# Mutating a minibinder against a Xanthomonas PPC domain

A methionine lay exposed on the β-sheet of the target, a PPC domain-containing protein from Xanthomonas, offering a nonpolar patch among a tyrosine and several positively charged side chains. All structures and outcomes described here were computed rather than measured, and real binding may differ.

Target sequence: TDAKAALEAVLVEPCDPATESCAPTAIALTNKAPLAGLSGTYGSSTLYSFEAKAGAVLSFMTYGGTGDVSVYVSYEAEPSATSFDAKSTRPGNSETVRFTAPKAGTYYIKLVGASDYAKLTLVARQ

Starting binder, 73 residues: EVEIDGYIVDIMVVEDQNGNIVIIFLVIDPDDEHHMFVFRMPGEGVTVEEVEREAERNARFYARIMIDYVRNN

A model of the two together, with the target as the first chain:
Amino acid sequence: TDAKAALEAVLVEPCDPATESCAPTAIALTNKAPLAGLSGTYGSSTLYSFEAKAGAVLSFMTYGGTGDVSVYVSYEAEPSATSFDAKSTRPGNSETVRFTAPKAGTYYIKLVGASDYAKLTLVARQ
Amino acid sequence: EVEIDGYIVDIMVVEDQNGNIVIIFLVIDPDDEHHMFVFRMPGEGVTVEEVEREAERNARFYARIMIDYVRNN
């Protein structure tokens, strides 16, 4: 019931972008809690969020699995391959994005398949 | 995190969904190149908090080991 109510609130009461800023829909990460088993196809994207505190070094890391993932991160905005605050686009799935002086607020992390990828782990740490 | 000889080493200890303790070393060399090493161990007989405390208490010791590995490879 609570899960149904939350989904209905997101779907039934859309943000009005003409008059207000709209937050992107993202899968929330928890500090120091790896999210494993992630997969995606070439060119696909999946959006995550993390609620950061100011000042403490903030890291987003991916590792494991197969394929090639790229990571794009922005503060308080949805990142893309052409608009980001930081990125990691190395060959393979070992990607790191680090902010030494983060601002308090929501960071958005987008995983983009540079190839098909599978069994990827993503972790946020502060 | 610790800084030795221009290297920055950050050590993260987490528990995965299977109960394994995962230790991640991020070694940033003086040229700002990132080297990540991931170790996984069973959580039998030890907790993630105990391993994290050991890593924090002896961080410079473990960091030196990983720096030496990066230098030799």

At the start, binder M12 and M36 rested on that methionine, target M61, while binder I24 and V38 met target Y63. Binder E1, D10 and E52 formed salt bridges with target R98, R125 and K32, respectively. Each step mutated the best design so far, called the template, and was compared with it.

## Step 1: D10E

The predicted outcome of D10E was a loss of binding. On binder strand 2, D10 had formed a salt bridge with target R125. Glutamate kept the charge and added just one methylene, yet the mutant could not be placed reliably on the target, leaving no new contacts to interpret. The starting design remained the template.

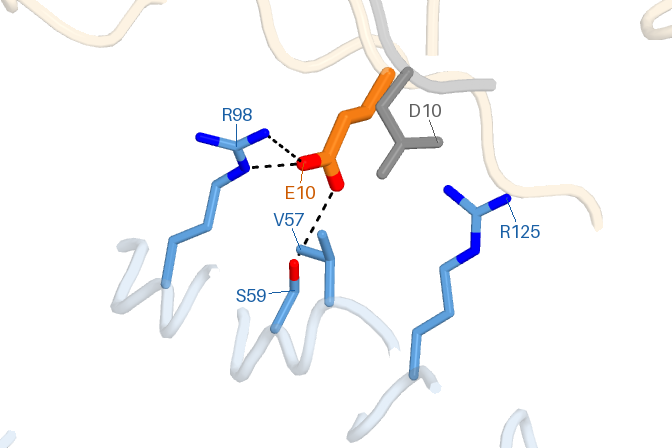
D10E near target R98 and R125, with the old side chain in gray, the new one in orange and target residues in blue. These views use one predicted model apiece and draw its polar contacts as dashes; the text counts only contacts that most of the models share.

## Step 2: V14M

Incorporating V14M was predicted to boost affinity greatly. Like the valine, the methionine on binder strand 2 lay against target K32 and P34, and its longer, flexible side chain probably fitted that surface more fully. Elsewhere, binder I24 reached target M61, and binder H34 stopped leaning on target R90. The mutant became the template.

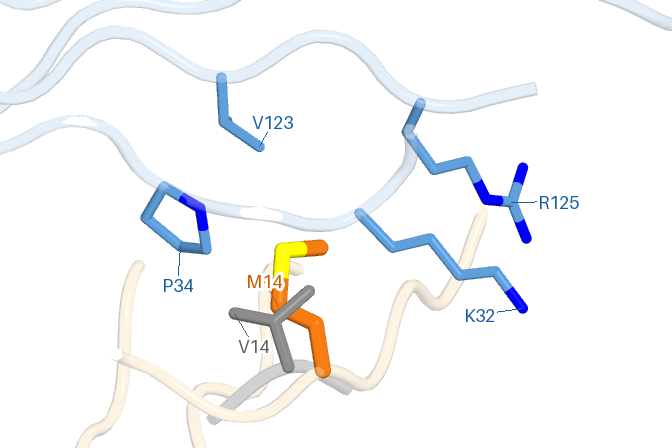
V14M with target K32, P34, V123 and R125.

## Step 3: D10E and M12F

The computed binding call for D10E with M12F was a large loss. On binder strand 2, the acid at position 10 switched from target R125 to R98, while F12 covered target M61 and R125 as the methionine had. Binder E52 also lost its salt bridge to target K32. The rearranged charge pairs may have contributed, and neither mutation was kept.

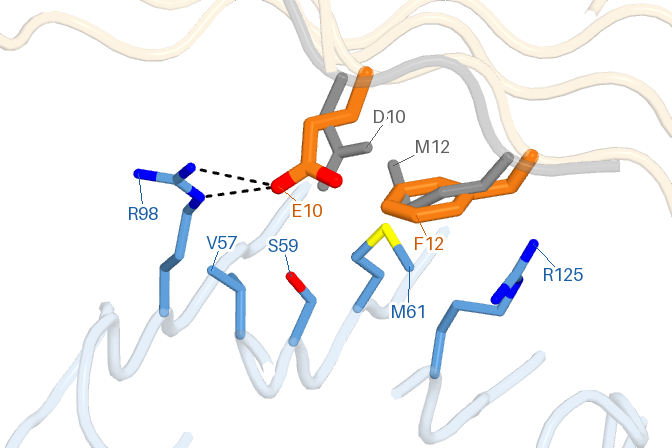
D10E and M12F with target S59, M61, R98 and R125.

## Step 4: D10E

Introduced alone into the template carrying M14, D10E was a setback for predicted binding. Binder E10 bridged to both target R98 and R125, where aspartate had reached only R125, and binder I24 picked up target Y63. These added contacts did not explain the result, a reminder that an extra salt bridge need not improve a design. D10 stayed.

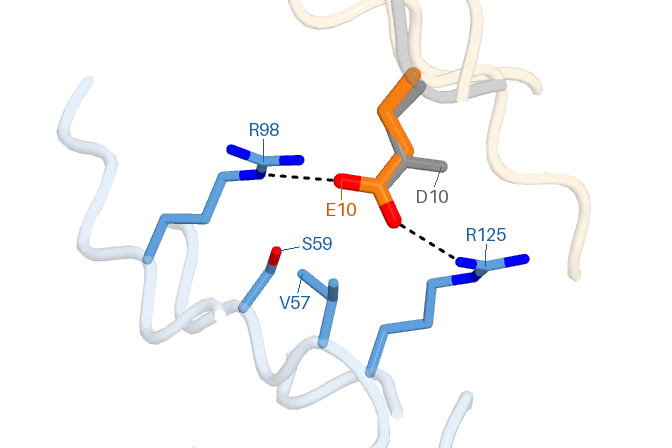
D10E with target V57, S59, R98 and R125.

## Step 5: V38F

The modelled outcome of V38F was a large loss of binding. V38, on binder strand 4, had sat against target Y63, and with phenylalanine no dependable complex emerged. Aromatic rings can stack well, but a space suited to valine may have been too tight for a ring. The template kept V38.

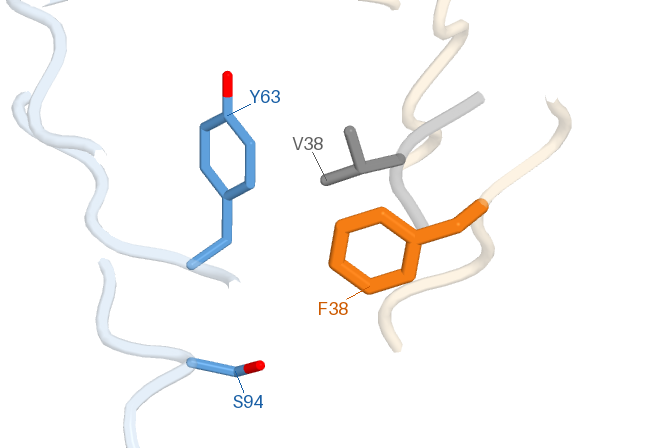
V38F with target Y63 and S94.

## Step 6: M12F and A55F

Incorporating M12F and A55F was expected to boost affinity. Binder F12 kept the methionine's contacts with target M61 and R125, partners that suit an aromatic ring through their sulfur and flat guanidinium group. Position 55, in the binder's helix, had no lasting target contact before or after. Binder E52 moved its salt bridge from target K32 to R125, binder D10 let go of that arginine, and binder I24 gained target Y63.

Neither mutation could be credited alone, especially as M12F had fared poorly alongside D10E. Both entered the template.

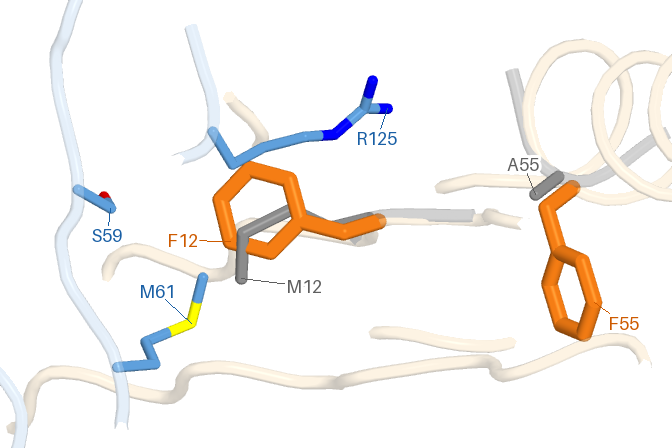
M12F and A55F, with target S59, M61 and R125.

## Step 7: D10G and F12W

The predicted binding call for D10G with F12W was a large loss. In the template, binder D10 now paired with target R98, and binder F12 lay over target M61 and R125. The mutant had no reliable placement. Glycine removed the charge and tends to destabilize strands, while tryptophan may have been too bulky, so either could have been responsible. Both were dropped.

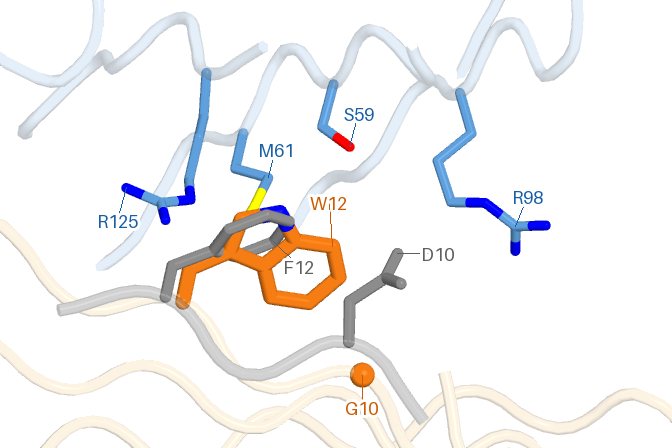
D10G and F12W with target S59, M61, R98 and R125.

## Step 8: I28D and V38W

Introduced together, I28D and V38W were a major setback for modelled binding. I28, on binder strand 3, had rested against target R98, and binder V38 against target Y63. Aspartate might in principle have paired with the arginine, but no trustworthy complex was obtained. As with V38F, crowding at position 38 was plausible, although losing the isoleucine could also have mattered. The template was unchanged.

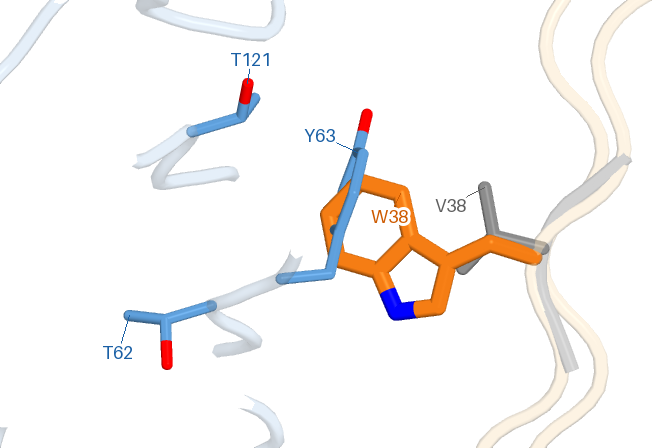
V38W, laid onto the earlier design's pose, with target T62, Y63 and T121.

## Step 9: E15Q and V22G

The predicted outcome of E15Q with V22G was no real change in binding. On binder strand 2, E15 had grazed target K32 and P34, and Q15 grazed only P34. On strand 3, glycine gave up the faint contact of V22 with target Y63. Binder M14 gained target V123, and binder Q17 settled against target A36, hydrogen-bonding to its backbone. The mutated positions seemed peripheral, and the pair was not carried forward.

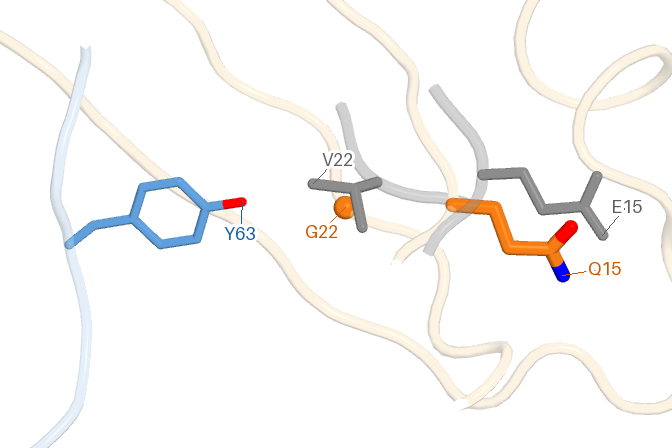
E15Q and V22G, with target Y63.

## Step 10: M41R

Incorporating M41R was predicted to raise affinity. Neither methionine nor arginine at this position on binder strand 4 made a consistent contact with the target, so the contacts offered no explanation. An effect on the binder's own surface or fold was possible. R41 joined the template.

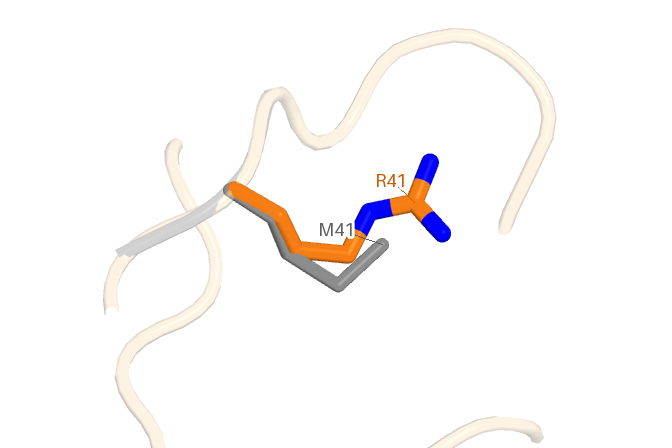
M41R, with no target residue close enough to be drawn.

## Step 11: I8Y and M36I

The computed binding call for I8Y with M36I was a large loss. On binder strand 4, M36 had spanned target M61, S94 and T96, whereas the shorter, branched isoleucine missed M61. On strand 2, Y8 lost the light touch of I8 on target R98. Binder I24 also left target M61, binder D10 switched from target R98 to R125, and binder E52 lost its bridge to the latter.

Uncovering the target methionine was a likely cause, though the two mutations were not separated. Neither was retained.

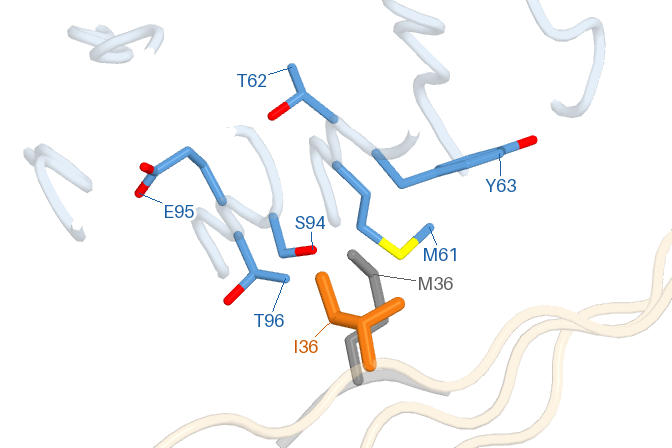
M36I with target M61, Y63, S94 and T96.

## Step 12: V13S and M36R

Introduced into this binder, V13S and M36R were a severe setback for predicted binding. V13, on binder strand 2, had made a backbone hydrogen bond to target R125, and binder M36 had covered target M61, S94 and T96. The mutant's position on the target was uncertain. Arginine may have forced a charge onto the methionine patch, and serine, which favors strands less than valine does, may have loosened the backbone. Both were discarded.

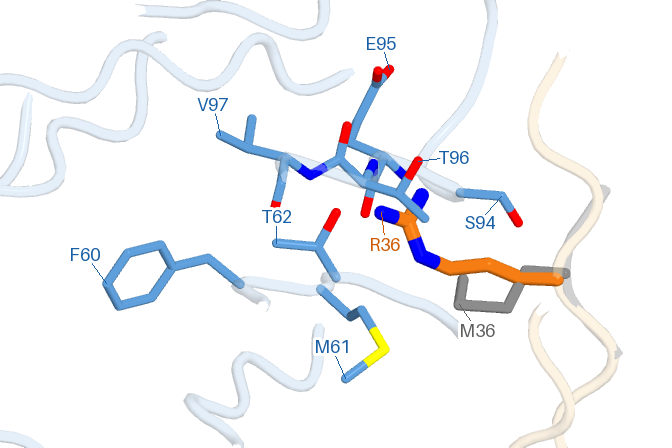
M36R, laid onto the earlier design's pose, with target M61, S94, E95 and T96.

## Step 13: I24F and L26I

The modelled outcome of I24F with L26I was a large loss of binding. On binder strand 3, F24 kept target M61 and Y63 and added V123, while position 26 shifted from target T96 to M61. Binder H34 lost its hydrogen bond to target T96, and binder E52 its salt bridge to target R125. The reshaped side chains may have disturbed the fit of the two sheets at the expense of these polar contacts. The template kept I24 and L26.

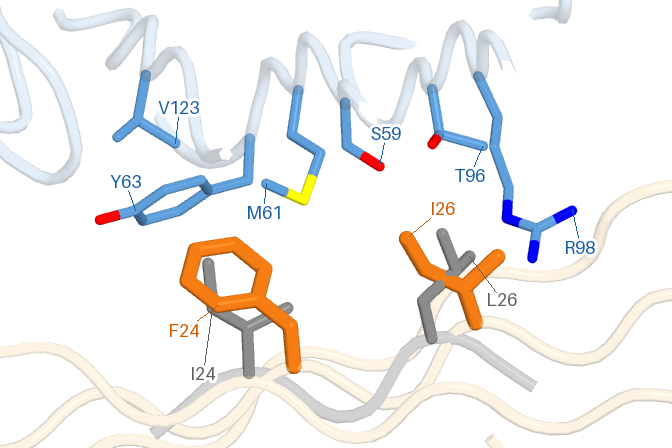
I24F and L26I with target M61, Y63, T96 and V123.

## Step 14: I8R and Q17I

Incorporating I8R and Q17I was expected to reduce affinity. Binder I8 had only brushed target R98, and R8 put a second positive charge close to it. In a binder loop, Q17 had hydrogen-bonded to the backbone of target P34, whereas I17 found no stable partner. Repulsion, the missing hydrogen bond or both could have accounted for the result, and the pair was left out.

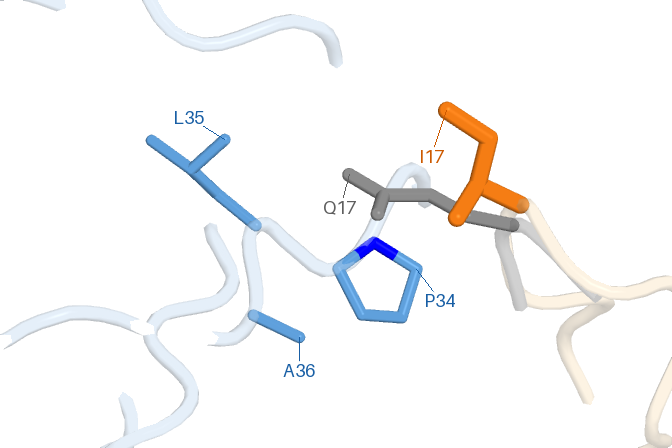
Q17I with target P34, L35 and A36.

## Step 15: I28M and V38K

The predicted binding call for I28M with V38K was a large loss. Binder I28 had lain against target R98 and binder V38 against target Y63, but the mutant could not be positioned with confidence. Lysine, like the aromatic residues tried earlier, was larger than valine, again suggesting limited room at position 38. A contribution from I28M could not be excluded, and the template stood.

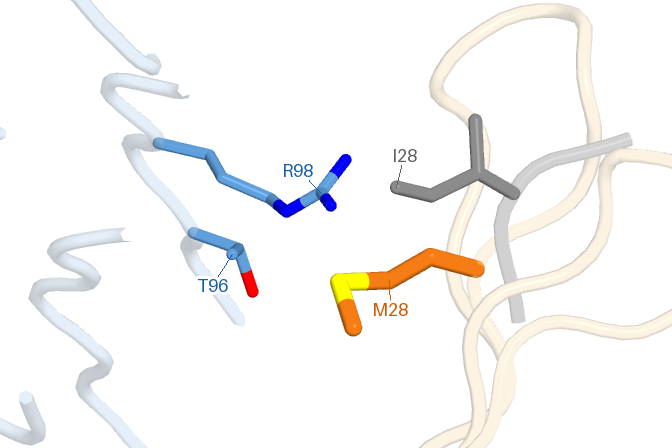
I28M with target T96 and R98.

## Step 16: R40I and M66K

Introduced as a pair, R40I and M66K were an improvement for predicted binding. Position 40, on binder strand 4, only skimmed target Y63 with either side chain, and position 66 in the helix made no persistent target contact in either form. Binder D16 gained a contact with target P34. Isoleucine may have steadied the strand, but the contacts did not show which mutation mattered. Both were carried forward.

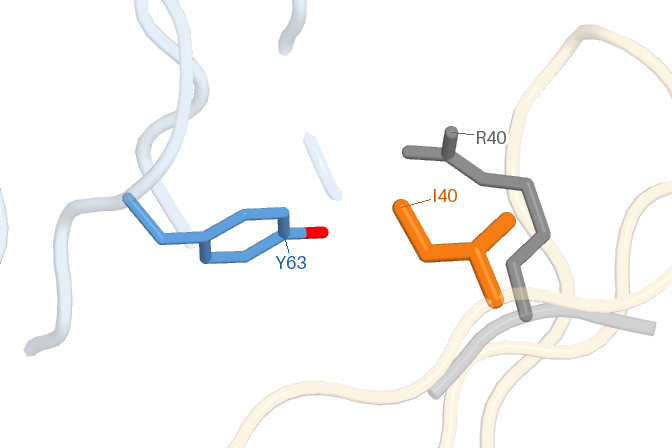
R40I with target Y63.

## Step 17: E1H

The computed outcome of E1H was no real change in binding. At the binder's N terminus, E1 had formed a salt bridge with target R98, and histidine made no lasting contact in its place. An exposed charge pair at a flexible chain end probably contributed little, particularly with binder D10 available to the same arginine. The template kept E1.

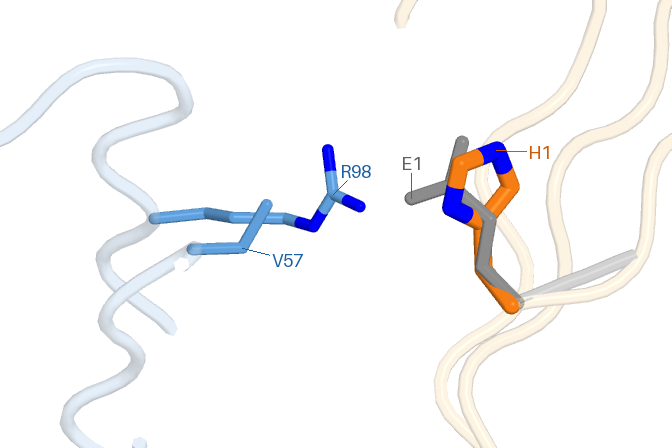
E1H with target V57 and R98.

## The final design

The best design was the template from step 16, carrying M12F, V14M, R40I, M41R, A55F and M66K. Its predicted binding was far better than that of the starting design, and its interface was modelled with confidence.

Final binder sequence: EVEIDGYIVDIFVMEDQNGNIVIIFLVIDPDDEHHMFVFIRPGEGVTVEEVEREFERNARFYARIKIDYVRNN

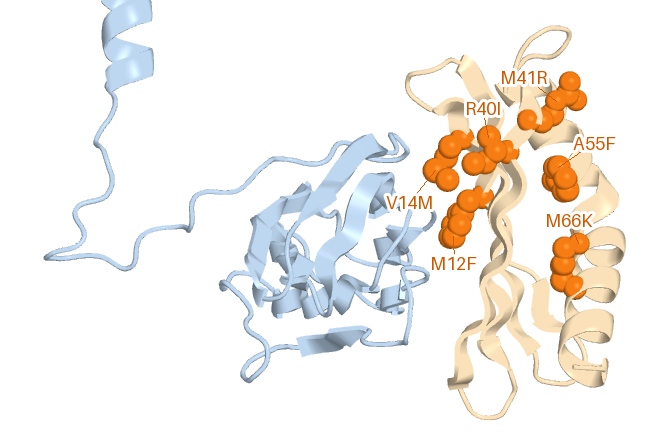
The whole final complex, with the target in pale blue, the binder in pale orange and the side chains that differ from the start as orange spheres.

## What this target wanted from a binder

The predictions favored a nonpolar sheet face over target M61 and Y63. Methionine at binder position 14 gave the clearest gain from a single mutation and finished against target K32, V123 and R125. Binder M36, I24 and F12 covered target M61, although phenylalanine was favored only in the company of A55F. A compact valine at binder position 38 suited target Y63, binder L26 and the hydrogen-bonding H34 met target T96, and binder I28 lay against target R98.

Around that face, the favored design set acids against the target's arginines, with binder D10 at target R98 and binder E52 at target R125. Aspartate was preferred to glutamate at position 10, whereas the acid at position 1 appeared dispensable. M41R, and R40I with M66K, improved predicted binding with little or no direct contact.

The predictions argued against large side chains at binder position 38. With less certainty, because these mutations came in pairs, they also argued against replacing binder M36 or I28, reshaping binder I24 and L26, enlarging position 12 to tryptophan, and placing a positive charge beside target R98.